Researcher: The target is a YbaB/EbfC DNA-binding family protein from Nocardia: MSDSDIHPEVQAALDAARDLRHKIADLRERIDAIRARRPSPSGAVIPEVDAMGRLTDLYLAPGTVDRFGCAELISEITAAIRESSADAARQYELLMDSDPWSEEPQAPEAARAEQVS

The starting binder is a nanobody, with each chain numbered sequentially: EVQLVESGGGLVQPGGSLRLSCAASGFTFSVYSMSWVRQAPGKGLEWIGRIRSDGSTKYNPSLKSLVTISRDNSKNTLYLQMNSLRAEDTATYYCARGGGGGNPLVLLYLQEMGYWGQGTTVTVSS

Modeller: All structures and binding effects here are computed, so they are presumably fair guesses, but not measurements.

Researcher: The starting binder has no reliable pose, so its Gly99 has no assignable contacts. Could p.Gly99Leu in CDR3 cost it some grip?

Modeller: Yes, the predicted grip loosens. The pose remains uncertain, so contacts cannot explain why.

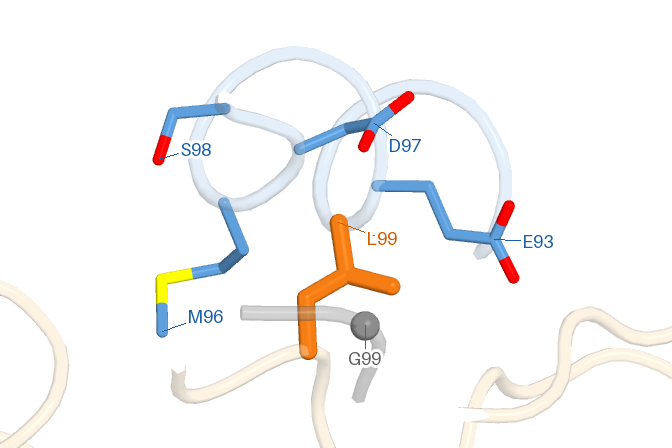
p.Gly99Leu near target Met96 and Asp97, with the old side chain gray, the new orange and target residues blue. In every panel, a dashed line is a polar contact in that particular model; the text goes by what most predictions agree on, which may be fewer bonds.

Researcher: Statement: p.Asn103Val with p.Leu105Val, in the same unplaced loop, would impair recognition. True?

Modeller: Not true; predicted recognition stays steady. Val105 lies against target Leu20, Lys23 and Ile24, while Val103 finds no lasting partner. Neither mutation is kept.

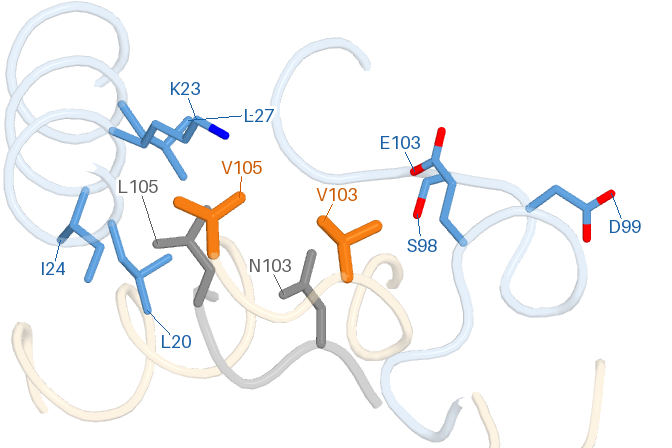
p.Asn103Val and p.Leu105Val, with target Leu20, Lys23 and Ile24.

Researcher: Arg97, at the base of CDR3, also lacks defined contacts. Would one anticipate weaker binding with p.Arg97Leu?

Modeller: No; one would anticipate better binding, and this becomes the parent sequence. Leu97 rests on target Met52, and its backbone hydrogen-bonds to target Tyr92. A hydrophobic side chain probably suits this patch better than a long, charged one.

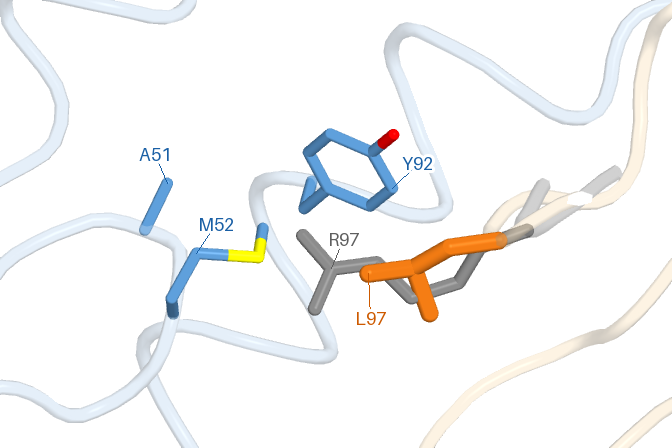
p.Arg97Leu, with target Ala51, Met52 and Tyr92.

Researcher: In CDR3, Val106 touches target Met96. Does p.Val106Lys render the binder less effective?

Modeller: No; it is modelled as equally effective, and is not kept. Lys106 still touches Met96 and hydrogen-bonds to the target backbone at Leu95 and Met96, but binder Lys58 loses target Asp99. The changes may offset each other.

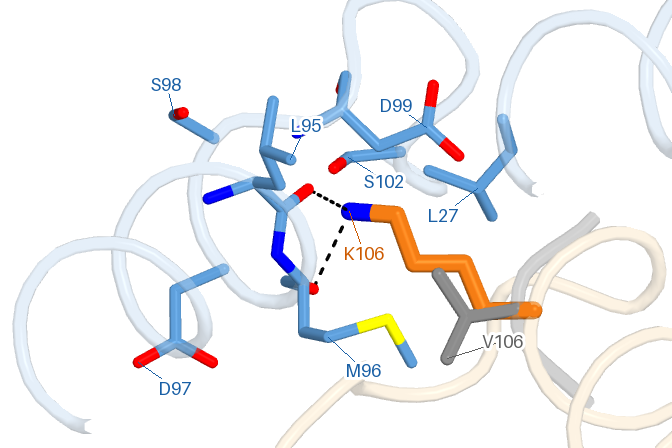
p.Val106Lys, with target Leu95 and Met96.

Researcher: In CDR1, Tyr32 hydrogen-bonds to the target's Ala51 backbone and nestles against its Met52, Ala89 and Tyr92. Could p.Tyr32Val cost some grip?

Modeller: Yes, the predicted grip loosens greatly, and no reliable pose remains. Valine presumably cannot fill the ring's space, and it lacks the hydroxyl.

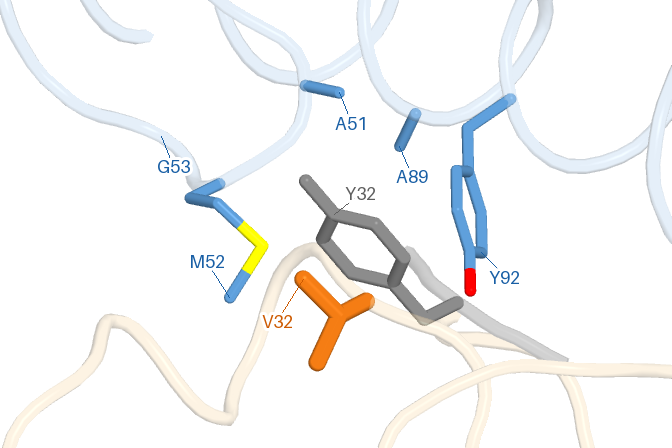
p.Tyr32Val, with target Ala51, Met52, Ala89 and Tyr92.

Researcher: Arg50 in CDR2 forms a salt bridge with target Asp97, and Gly100 in CDR3 shares a backbone hydrogen bond with target Met96. Statement: p.Arg50His with p.Gly100Tyr would impair recognition. True?

Modeller: Not true; computed recognition holds steady, and the parent sequence stays. His50 only grazes target Ser98, and Tyr100 brushes target Asp97 and Ser98. The backbone of binder Ser33 gains a hydrogen bond to target Glu93, perhaps compensating.

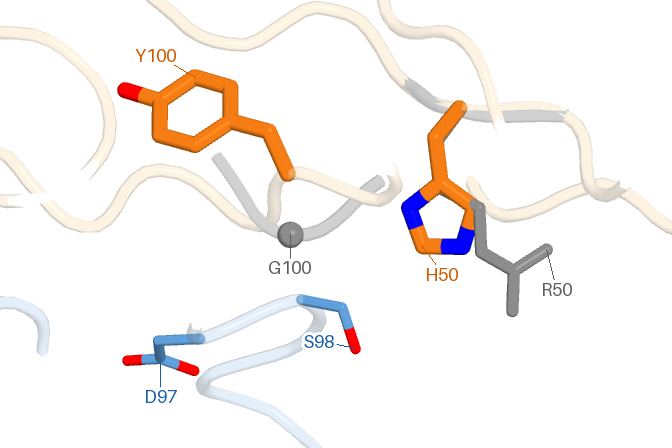
p.Arg50His and p.Gly100Tyr near target Asp97 and Ser98, with the old binder laid onto the new pose.

Researcher: Val31 in CDR1 contacts target Ala89. Would one anticipate the p.Val31Arg variant to bind less well?

Modeller: No; better binding is anticipated, and it becomes the parent sequence. Arg31 lies along the target helix at Ser85, Ala86 and Ala89, and binder Ser33 gains the backbone bond to target Glu93. This site may prefer a polar side chain to a branched hydrophobic one.

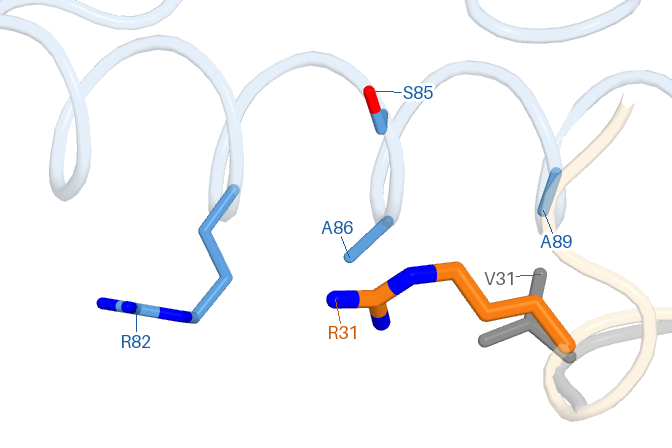
p.Val31Arg near target Ser85, Ala86 and Ala89, with the old binder laid onto the new pose.

Researcher: Binder Val106 still touches target Met96. Does p.Val106Lys render this new parent sequence less effective?

Modeller: No; it is predicted to be equally effective, and valine stays. The pose shifts, Lys106 touches Met96 and hydrogen-bonds to the target's Leu95 backbone, and binder Pro104 meets target Arg112. Lysine's hydrocarbon stem probably stands in for valine.

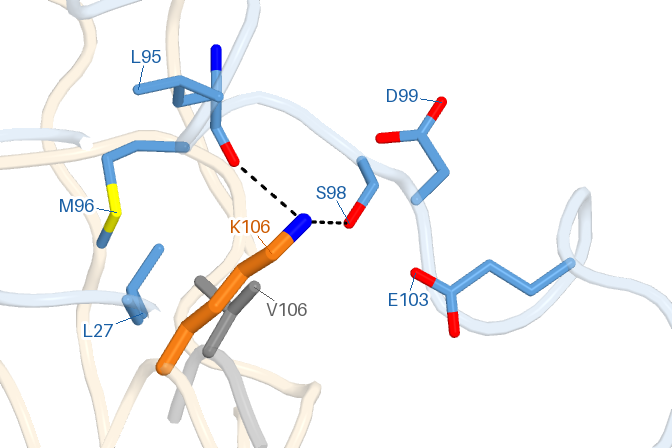
p.Val106Lys, with target Leu27, Leu95 and Met96.

Researcher: Phe27 in CDR1 grazes target Met52, and Arg52 in CDR2 forms a salt bridge with target Asp97. Could p.Phe27Met with p.Arg52Asn cost some grip?

Modeller: Yes, the modelled grip loosens. Met27 settles against Met52, but Asn52 has no stable contact. The lost salt bridge is a plausible cause, though neither mutation is isolated.

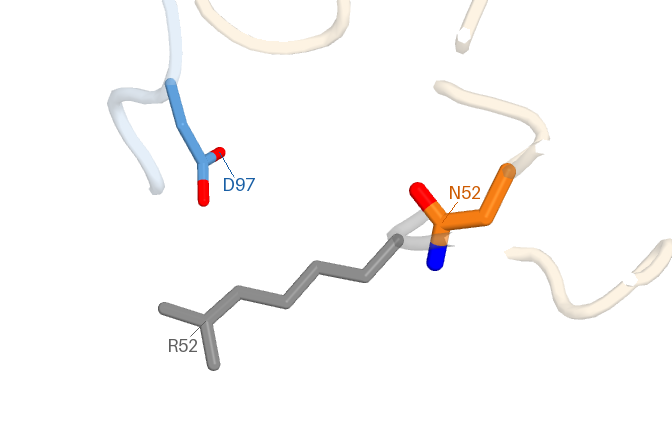
p.Arg52Asn, with target Asp97.

Researcher: Binder Ser33 hydrogen-bonds to target Glu93 through backbone and side chain, while binder Gly99 brushes target Asp97. Statement: p.Ser33Lys with p.Gly99Arg would impair recognition. True?

Modeller: True, predicted recognition is greatly impaired. Lys33 keeps the backbone bond, both new residues form salt bridges with Asp97, and Arg99 also pairs with target Glu104. However, the pose shifts: CDR3 picks up target Trp101, while binder Arg52 loses Asp97 and binder Leu108 loses target Ile24. The new charges may displace better interactions.

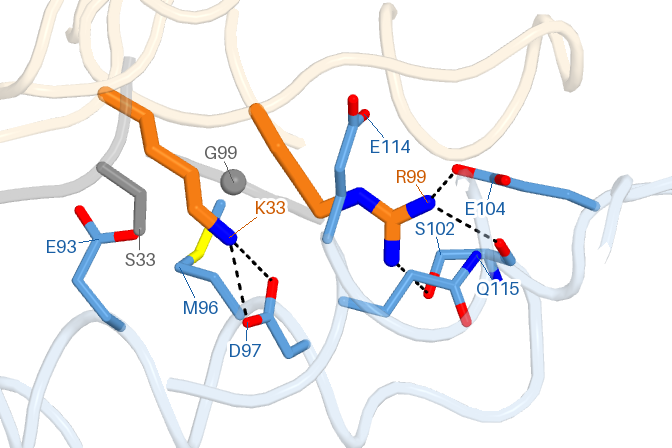
p.Ser33Lys and p.Gly99Arg, with target Glu93, Asp97 and Glu104.

Researcher: Binder Arg31 lies along target Ser85, Ala86 and Ala89. Would one anticipate weaker binding with p.Arg31Asp?

Modeller: No, comparable binding is anticipated, and arginine stays. Asp31 only skims those residues, so neither positive charge nor close packing seems essential here.

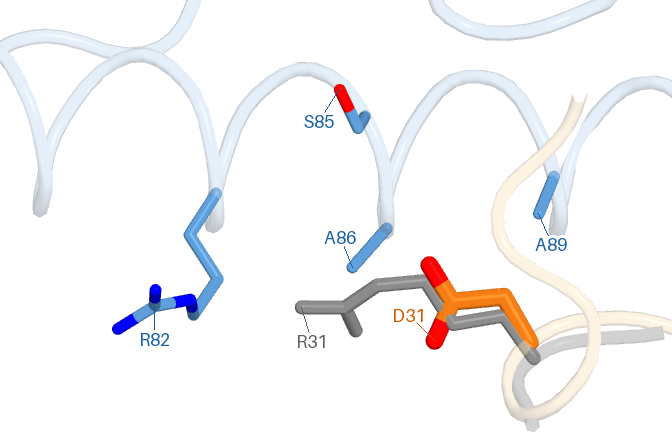
p.Arg31Asp, with target Arg82, Ser85, Ala86 and Ala89.

Researcher: In CDR3, Gly98 lightly touches target Tyr92, and Gly99 brushes target Asp97. Does p.Gly98Asp with p.Gly99Gln render the binder less effective?

Modeller: Yes, it is predicted to be far less effective, with no dependable pose. One or both glycines may provide clearance or a backbone shape the loop needs.

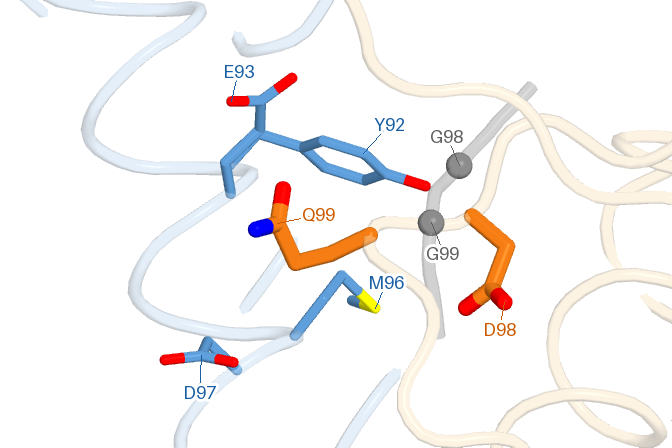
p.Gly98Asp and p.Gly99Gln, with target Tyr92 and Asp97.

Researcher: Binder Tyr32 contacts target Ala51, Met52, Ala89 and Tyr92, while Tyr109 in CDR3 covers target Leu27, Arg28, Ile31 and Met96. Could p.Tyr32Ser with p.Tyr109Phe cost some grip?

Modeller: Yes, the computed grip loosens greatly. Phe109 keeps the same partners, but Ser32 holds none. Binder Arg31 also loses Ala89, although binder Tyr115 gains Tyr92. Losing the ring at position 32 is the likelier cause.

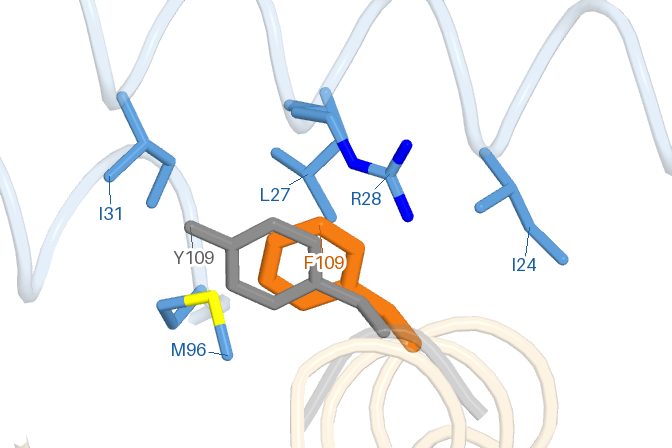
p.Tyr109Phe, with target Leu27, Arg28, Ile31 and Met96.

Researcher: Binder Tyr32 and Gly98 both border target Tyr92. Statement: p.Tyr32Val with p.Gly98Arg would impair recognition. True?

Modeller: True, predicted recognition suffers severely, and the pose becomes uncertain. Since p.Tyr32Val alone does likewise in an earlier parent sequence, the arginine's share is unclear.

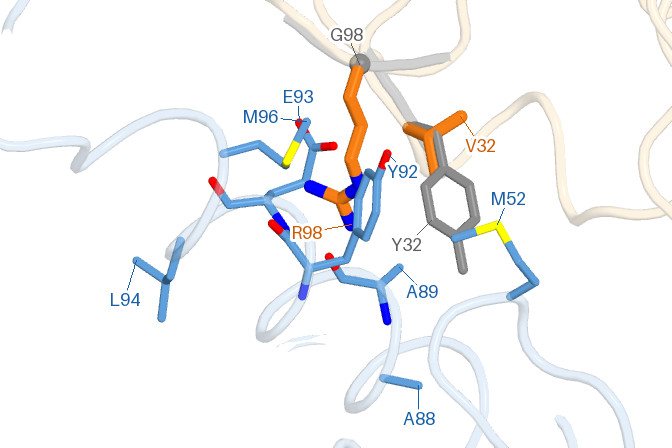
p.Tyr32Val and p.Gly98Arg near target Met52, Ala89 and Tyr92, with the variant laid onto the earlier pose.

Researcher: In CDR3, Pro104 has no lasting contact and Met113 touches target Arg28. Would one anticipate weaker binding with p.Pro104Arg plus p.Met113Phe?

Modeller: No; one would anticipate better binding, and both join the parent sequence. Arg104 only grazes target Leu20, while Phe113 covers target Ile24 as well as Arg28. The ring may fit this helix face better, but either mutation could be responsible.

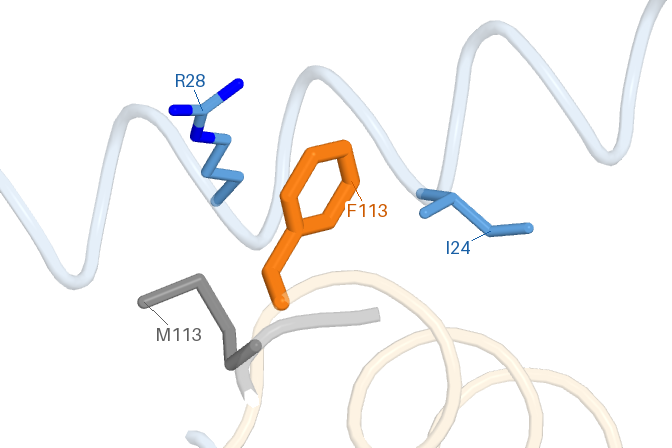
p.Met113Phe, with target Ile24 and Arg28.

Researcher: Binder Tyr109 spans target Leu27, Arg28, Ile31 and Met96. Does p.Tyr109Leu render the binder less effective?

Modeller: Yes, it is modelled as less effective. Leu109 keeps all but Ile31, binder Phe113 trades target Ile24 for Ile31, and binder Arg31 loses target Ser85. Binder Leu105 gains target Leu27 and binder Glu112 forms a salt bridge with Arg28, but these apparently cannot replace a broad aromatic ring.

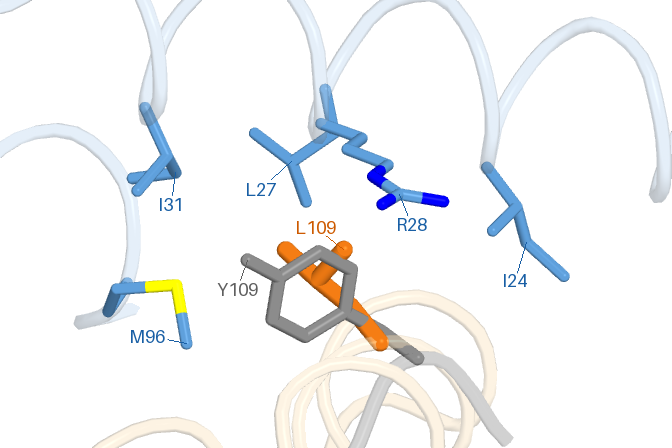
p.Tyr109Leu, with target Leu27, Arg28, Ile31 and Met96.

Researcher: Binder Tyr32 still bonds to the target's Ala51 backbone and touches its Met52, Ala89 and Tyr92. Could p.Tyr32His cost some grip?

Modeller: Yes, the predicted grip loosens. His32 keeps all but Met52, which binder Phe27 picks up, and binder Arg31 loses a hydrogen bond to the target's Arg82 backbone. The smaller ring seems only a partial substitute.

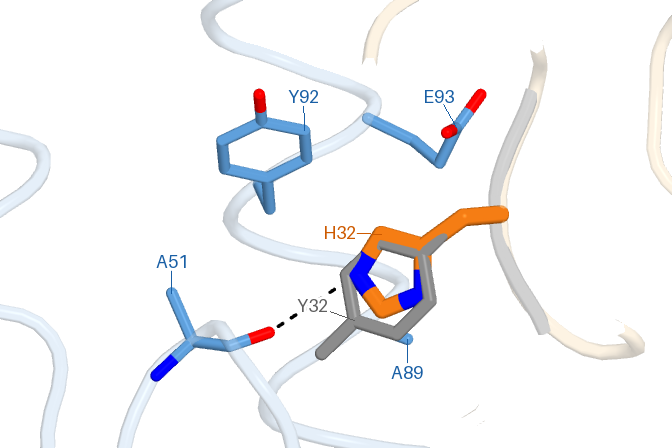
p.Tyr32His near target Ala51, Ala89 and Tyr92, with the old binder laid onto the new pose.

Researcher: Binder Arg52 pairs with target Asp97, while binder Asn103 has no stable partner. Statement: p.Arg52Asn with p.Asn103Trp would impair recognition. True?

Modeller: True, computed recognition is greatly impaired, leaving no reliable pose. Both variants carrying Asn52 fare worse, which suggests the salt bridge matters, though bulky tryptophan may also disturb CDR3.

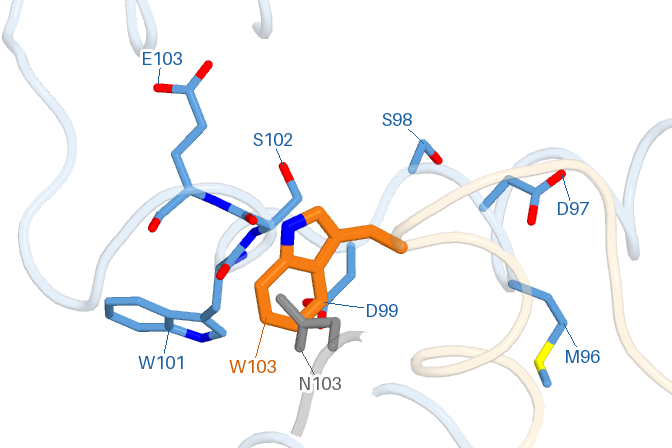
p.Asn103Trp near target Asp97 and Trp101, with the variant laid onto the earlier pose.

Researcher: Which design is best overall?

Modeller: The one carrying p.Val31Arg, p.Arg97Leu, p.Pro104Arg and p.Met113Phe, which has a confidently modelled interface and far better predicted binding than the start: EVQLVESGGGLVQPGGSLRLSCAASGFTFSRYSMSWVRQAPGKGLEWIGRIRSDGSTKYNPSLKSLVTISRDNSKNTLYLQMNSLRAEDTATYYCALGGGGGNRLVLLYLQEFGYWGQGTTVTVSS

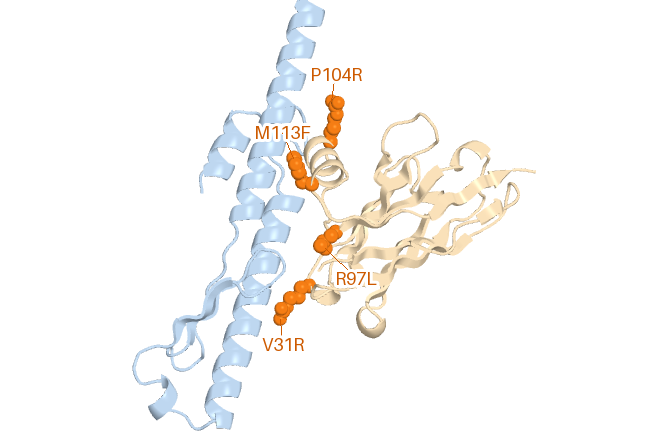
The final complex, with the target pale blue, the binder pale orange and side chains that differ from the start as orange spheres.

Researcher: What does this target want from a binder?

Modeller: The predictions favor hydrophobic packing supported by polar contacts. Around target Met52 and Tyr92, they favor tyrosine at binder position 32 and leucine at 97, flanked by Val2 and Tyr115. Across the target helix from Leu20 to Ile31 and nearby Met96, they favor binder Leu105, Val106, Leu108 and Leu110, with an aromatic ring at 109 and possibly 113.

Binder Ser33 and Arg52 suit the target's acidic Glu93 and Asp97. Binder position 31 accepts either charge, and 106 tolerates lysine. The predictions argue against shrinking binder Tyr32 or making Tyr109 aliphatic, and less cleanly against replacing Arg52 or enlarging Gly98 and Gly99. They also give no reward for extra salt bridges that come at the expense of existing packing.